# Nanobody designs against the head-tail adaptor of Palleronia aestuarii

Target sequence: MKNVRLTRPLILERADRLPDGAGGFSETWEALGVLWADVAPRAGRQMAAPVATVSQMSYRIMVRGAPQSSPQRPVPGQRFRDGARVFHIRAVTEAAPLAHFLICFCDEEVAA

Starting nanobody, numbered sequentially rather than by an antibody scheme: EVQLVESGGGLVQAGGSLRLSCVASGIESLSYKMAWYRQPPGNERDWVATITRGGNKYADSVKGRFTVSRDNAKNTLYLQMNSLEPEDTATYYCWDLKKEIWGQGTLVTVSS

All structures and binding outcomes here were predicted by computation, and none was measured.

## CDR3 and neighboring binder positions

The first design made the edit L97I in CDR3, where the leucine only grazed target A31, L32 and G33. For this variant, expected binding was far weaker than for the starting nanobody, which remained the baseline. No reliable binding pose emerged. Isoleucine branches closer to the backbone than leucine and may have fitted poorly beside this target strand.

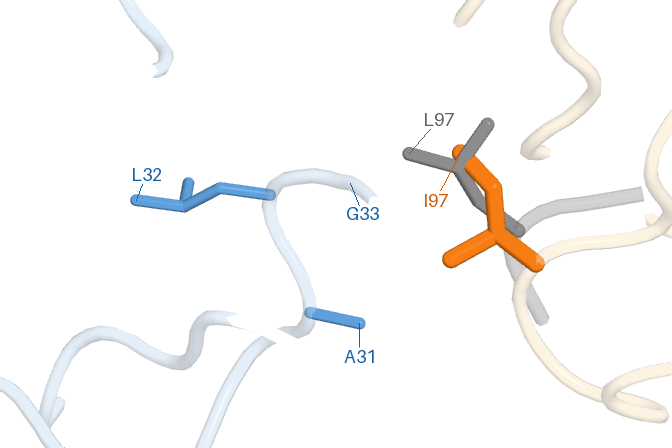
L97I near target A31, L32 and G33, with the old side chain in gray, the new one in orange and target residues in blue. The close-ups each come from a single predicted structure, whose polar contacts are dashed; the text follows the consensus of the predictions, so the two can differ.

The next design combined K33R/T50L/K57V/E100L. In CDR1, K33 formed a salt bridge with target E30, while in CDR2, T50 brushed target Q72 and K57 rested on target P71. In CDR3, E100 packed against target I11 and paired with R81, close to the like-charged E13. The modelled association was much weaker than in the baseline. The complex was too uncertain to single out any edit.

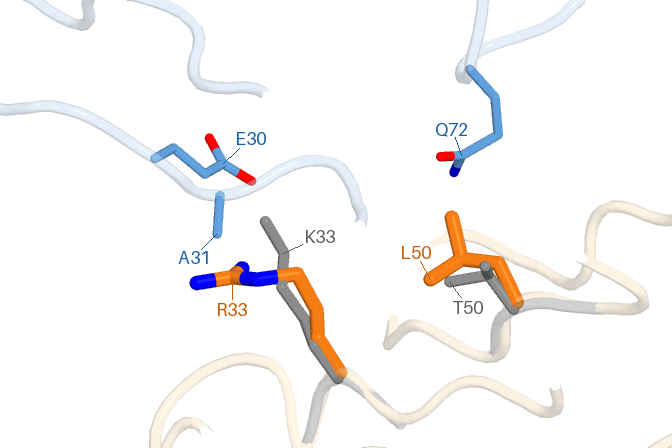
K33R and T50L overlaid on the baseline pose, with target E30, A31 and Q72.

K33D/K57A/L97I/E100R reversed the charges facing target E30 and R81, shortened the side chain on target P71 and repeated the isoleucine edit. The predicted interaction suffered severely, and the binder had no well-defined position. Both salt bridges could have become repulsions, although L97I alone had already produced a large loss.

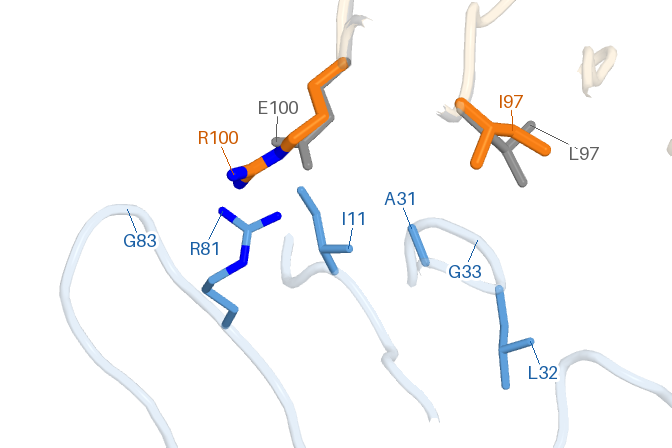
E100R and L97I overlaid on the baseline pose, with target I11, A31, L32, G33 and R81.

E100Q removed the charge from the side chain touching target I11 and R81 while keeping its shape. The prediction made this binder far less potent than the baseline, with no dependable pose. Glutamine may have given up the salt bridge without offering better nonpolar contact with I11.

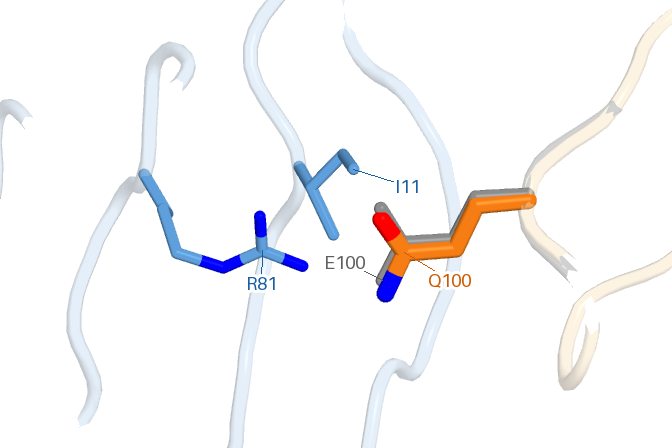
E100Q overlaid on the baseline pose, with target I11 and R81.

L97A trimmed the leucine lying at the edge of target A31, L32 and G33. Binding was expected to be stronger, and this design became the baseline. A97 made no persistent contact itself, but binder K33 gained a hydrogen bond to the backbone of target A31, and binder W95 now packed on target G33. Removing bulk probably let these neighbors settle against the strand, which would also fit the isoleucine result.

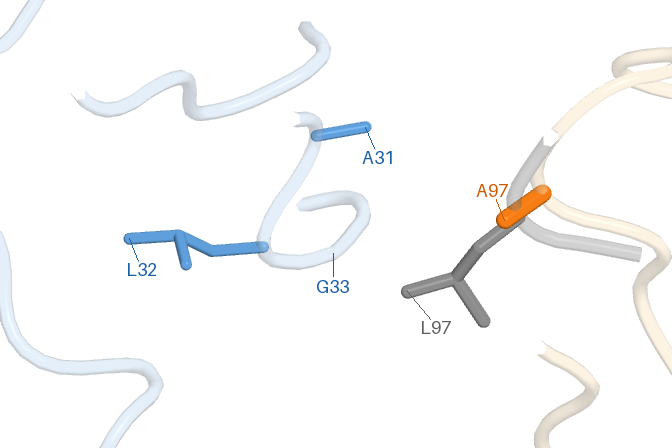
L97A beside target A31, L32 and G33.

## CDR1 and the target's E30–V34 strand

On the L97A baseline, S29I replaced a CDR1 serine that had no regular contact with the target. The computed association was far weaker, and the binder could not be placed with confidence. The contacts did not explain this loss.

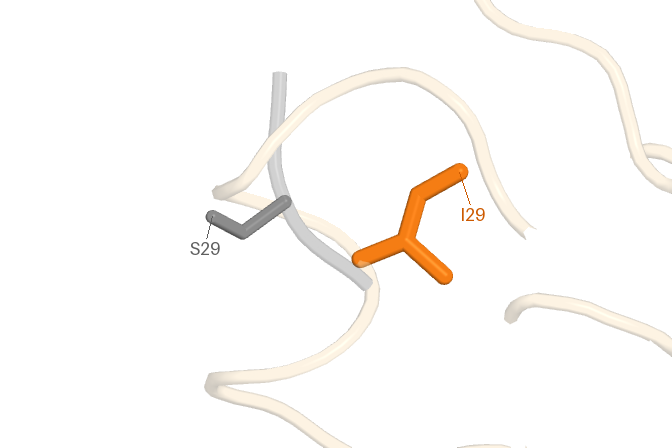
S29I overlaid on the baseline pose, with no target residue close enough to show.

K33R/T50P/W95F/E100N altered the lysine holding target E30 and A31, the threonine near target Q72, the CDR3 tryptophan on target G33 and V34, and the glutamate at target I11 and R81. The modelled interaction deteriorated sharply and gave no trustworthy complex. Proline might have distorted the binder's strand, and phenylalanine offers less packing surface than tryptophan, but neither effect was isolated.

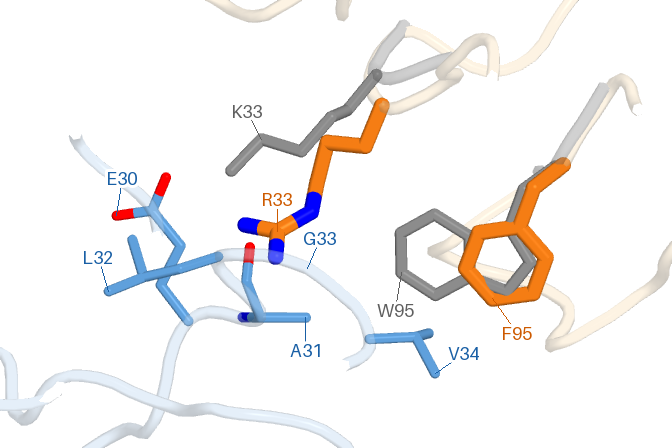
K33R and W95F overlaid on the baseline pose, with target E30, A31, L32, G33 and V34.

K33S/E100Y changed the binder's partners for target E30 and R81 to a small polar residue and an aromatic one. Predicted potency fell far below the baseline's, and the pose was unresolved. Neither new residue could form a salt bridge, and serine was probably too short to reach E30.

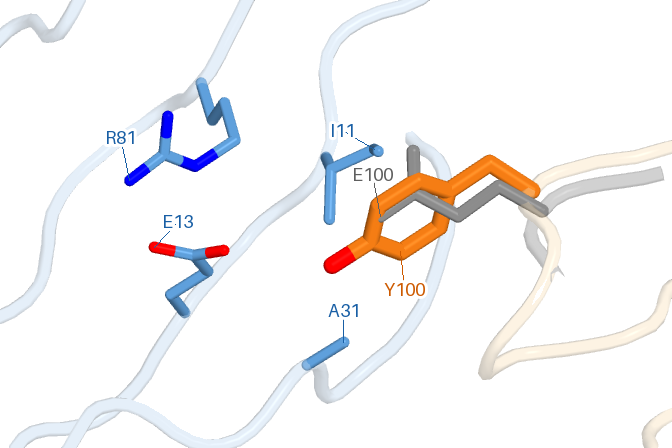
E100Y with target I11, E13, A31 and R81.

K33W/T50Q/K57F/E100Q edited those same two charged residues, along with the pair lying by target Q72 and P71. Much weaker binding was expected, with no convincing arrangement of the two chains. The large, uncharged tryptophan may have suited E30 poorly, though E100Q had also been damaging by itself in the starting nanobody.

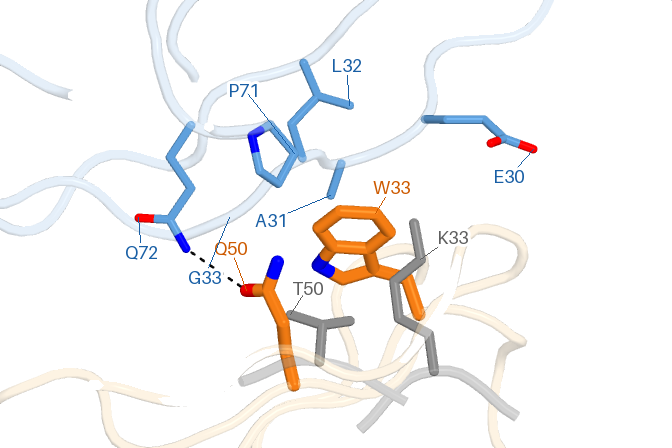
K33W and T50Q with target E30, A31, L32, G33, P71 and Q72.

K33I/W95F changed two residues along one target strand, the lysine at E30 and A31 and the tryptophan over G33 and V34. The predicted association was far weaker than in the baseline. No pose was secure enough to interpret, but lost charge pairing and a smaller aromatic ring were both plausible causes.

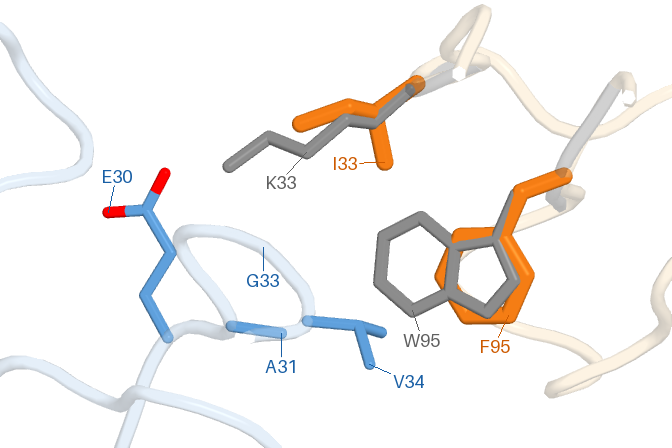
K33I and W95F overlaid on the baseline pose, with target E30, A31, G33 and V34.

K33Q alone placed a neutral amide where lysine had engaged target E30 and the A31 backbone. The computed interaction suffered heavily, leaving the binding mode uncertain. Because glutamine can still donate hydrogen bonds, the result suggested that positive charge mattered at this position.

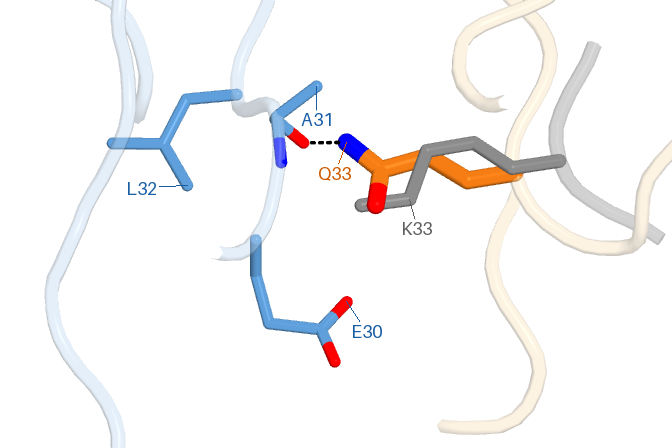
K33Q with target E30, A31 and L32.

K33R/T50L/W95F/E100L kept a positive charge opposite target E30 while editing the residues by target Q72, G33/V34 and I11/R81. The model rated it far less potent than the baseline and found no reliable pose. It shared three edits with the second design, so their individual effects remained entangled.

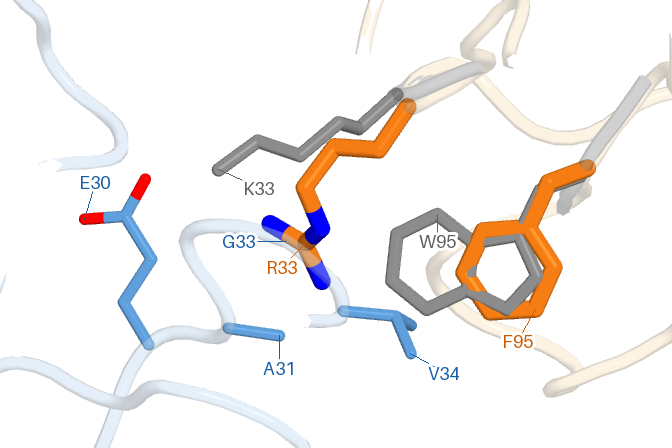
K33R and W95F overlaid on the baseline pose, with target E30, A31, G33 and V34.

## CDR2 and the rim of the interface

S29I/T52S paired the earlier CDR1 edit with removal of a methyl group in CDR2. Neither original residue touched the target consistently. Expected binding was far below the baseline's, and the placement was again uncertain. S29I alone had done likewise, so the design said little about T52S.

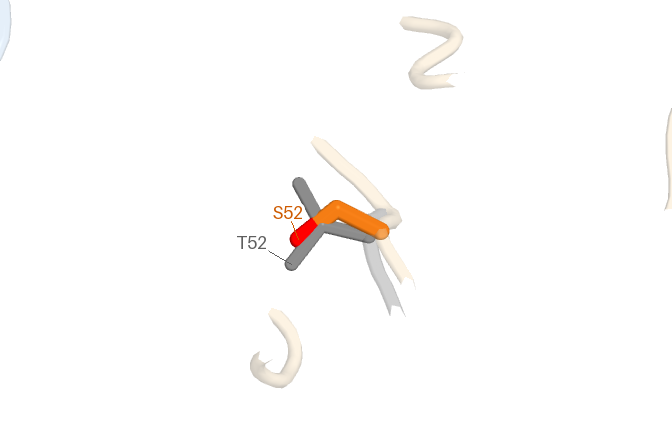
T52S overlaid on the baseline pose, with no target residue close enough to show.

S29K/L30M/G54N/G55K changed two residues each in CDR1 and CDR2, all without lasting target contacts. The modelled association was about as strong as in the baseline, which was retained. The new side chains also stayed clear of the target, probably explaining their tolerance. Binder position 29 thus accepted lysine in this combination, despite the losses with isoleucine.

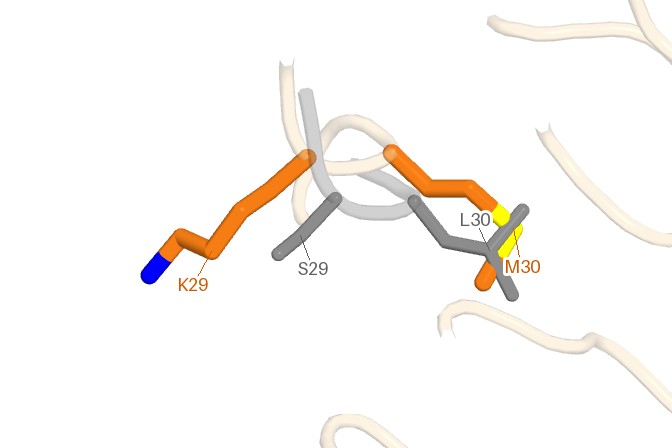
S29K and L30M, with no target residue close enough to show.

K57R/E100R put arginine in place of both the lysine on target P71 and the glutamate at target I11 and R81. The predicted interaction worsened greatly, with no credible pose. R100 may have been repelled by target R81, although K57R could also have contributed.

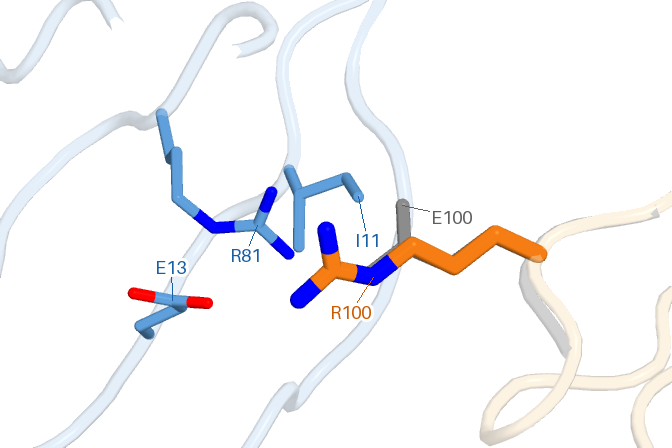
E100R overlaid on the baseline pose, with target I11, E13 and R81.

Y32R/T52S/G54E/K57H changed three CDR1 and CDR2 residues that made no stable contact, plus the lysine on target P71. The prediction made this binder more potent, and all four edits joined L97A in the new baseline. E54 formed a salt bridge with target R14, despite lying near target E30, and H57 kept the packing on P71. R32 and S52 remained out of contact. Elsewhere, binder E44 lost its packing and salt bridge with target R64, while binder K33 and E100 lay near the like charges of target R14 and E13, respectively. The new salt bridge was a plausible source of the gain, but no design tested it alone.

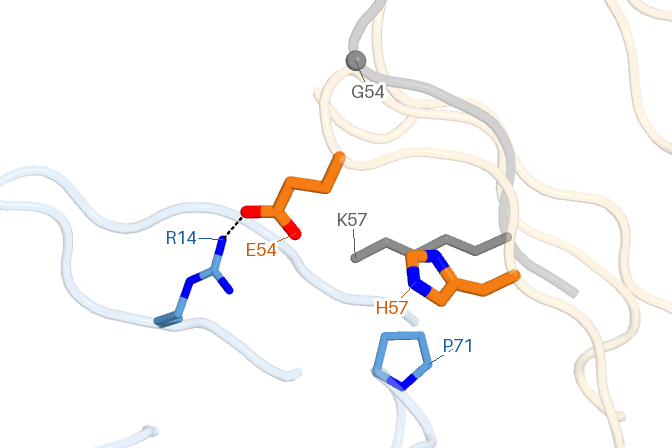
K57H and G54E with target R14 and P71.

## The target surface around I11, R14 and E30

K33R/E100L was made on this baseline, where K33 bound target E30 and the A31 backbone, and E100 touched target I11 between the charges of E13 and R81. Binding was expected to be far stronger, and both edits were carried forward. R33 kept the E30 salt bridge, still near target R14, and exchanged the backbone hydrogen bond for packing on target L32. L100 stayed on I11, and binder T50 gained packing on target P71.

Leucine may have compensated for the lost R81 salt bridge by matching the nonpolar I11 and removing repulsion from E13, though its share of the gain was not isolated. Both edits had appeared in two much poorer designs. Those also contained T50L, among other differences, so the benefit apparently depended on the surrounding sequence.

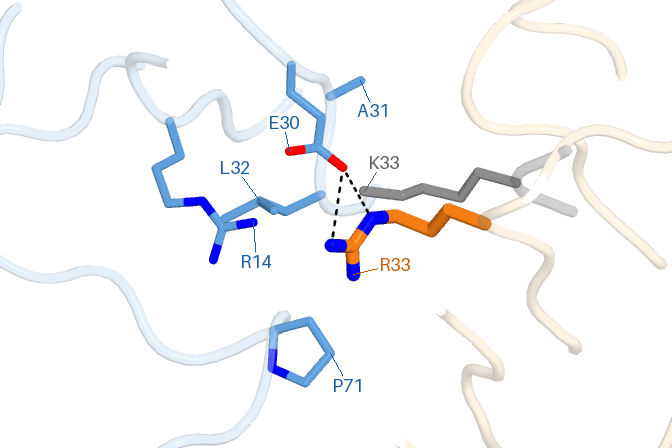
K33R with target R14, E30, A31, L32 and P71.

R33E reversed the charge of the residue that paired with target E30, packed on L32 and lay near R14. The computed association was much weaker than in the baseline, and no clear pose remained. Repulsion from E30 probably outweighed any attraction to R14, consistent with the K33Q result.

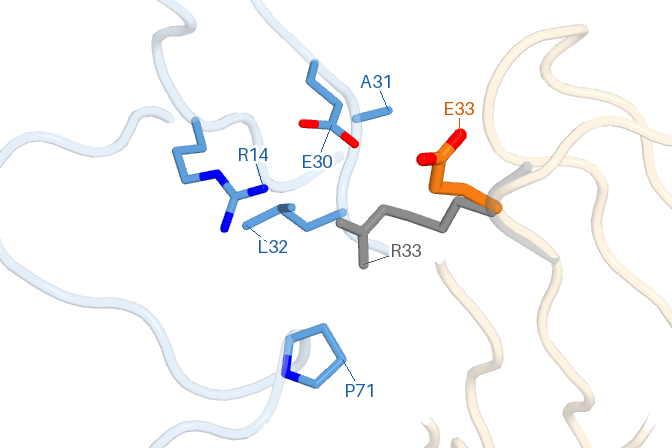
R33E overlaid on the baseline pose, with target R14, E30, A31, L32 and P71.

## The interface as a whole

The best design carried Y32R/K33R/T52S/G54E/K57H/L97A/E100L. Its interface was modelled with confidence, and its predicted binding was far stronger than that of the starting nanobody.

Final sequence: EVQLVESGGGLVQAGGSLRLSCVASGIESLSRRMAWYRQPPGNERDWVATISREGNHYADSVKGRFTVSRDNAKNTLYLQMNSLEPEDTATYYCWDAKKLIWGQGTLVTVSS

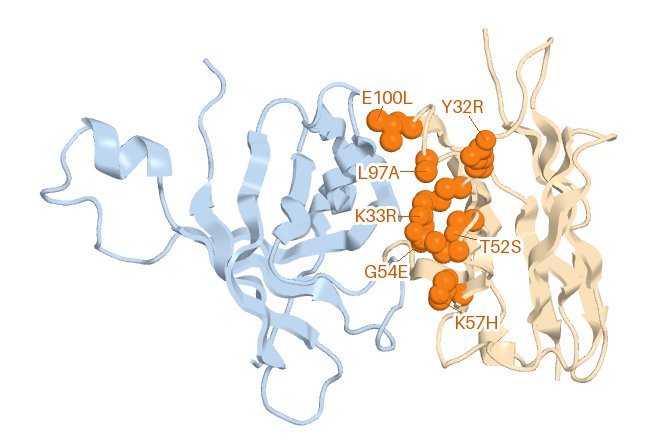
The final complex, with the target in pale blue, the binder in pale orange and side chains that differ from the start as orange spheres.

Much of the modelled interface rested on framework residues that were never edited. Binder Y37 and W102 packed on target V34 and W36, with Y37 also hydrogen-bonding to the V34 backbone and to Q72. Binder E44 touched target T7 and W36, R45 lay on W36, D46 paired with R64, and W47 covered P71 and Q72.

Around this core, the predictions favored a long, positive side chain at binder position 33 to meet target E30, and a small one at 97, apparently leaving room for W95 against target L32–V34. In combination with other edits, they favored leucine at 100 against target I11, glutamate at 54 opposite target R14, and histidine at 57 beside the original T50 on target P71. They argued against neutral or acidic residues at 33, isoleucine at 29 or 97, and glutamine at 100. Arginine at 100 and replacements of T50 or W95 also appeared only in much weaker predicted binders, although always alongside other edits.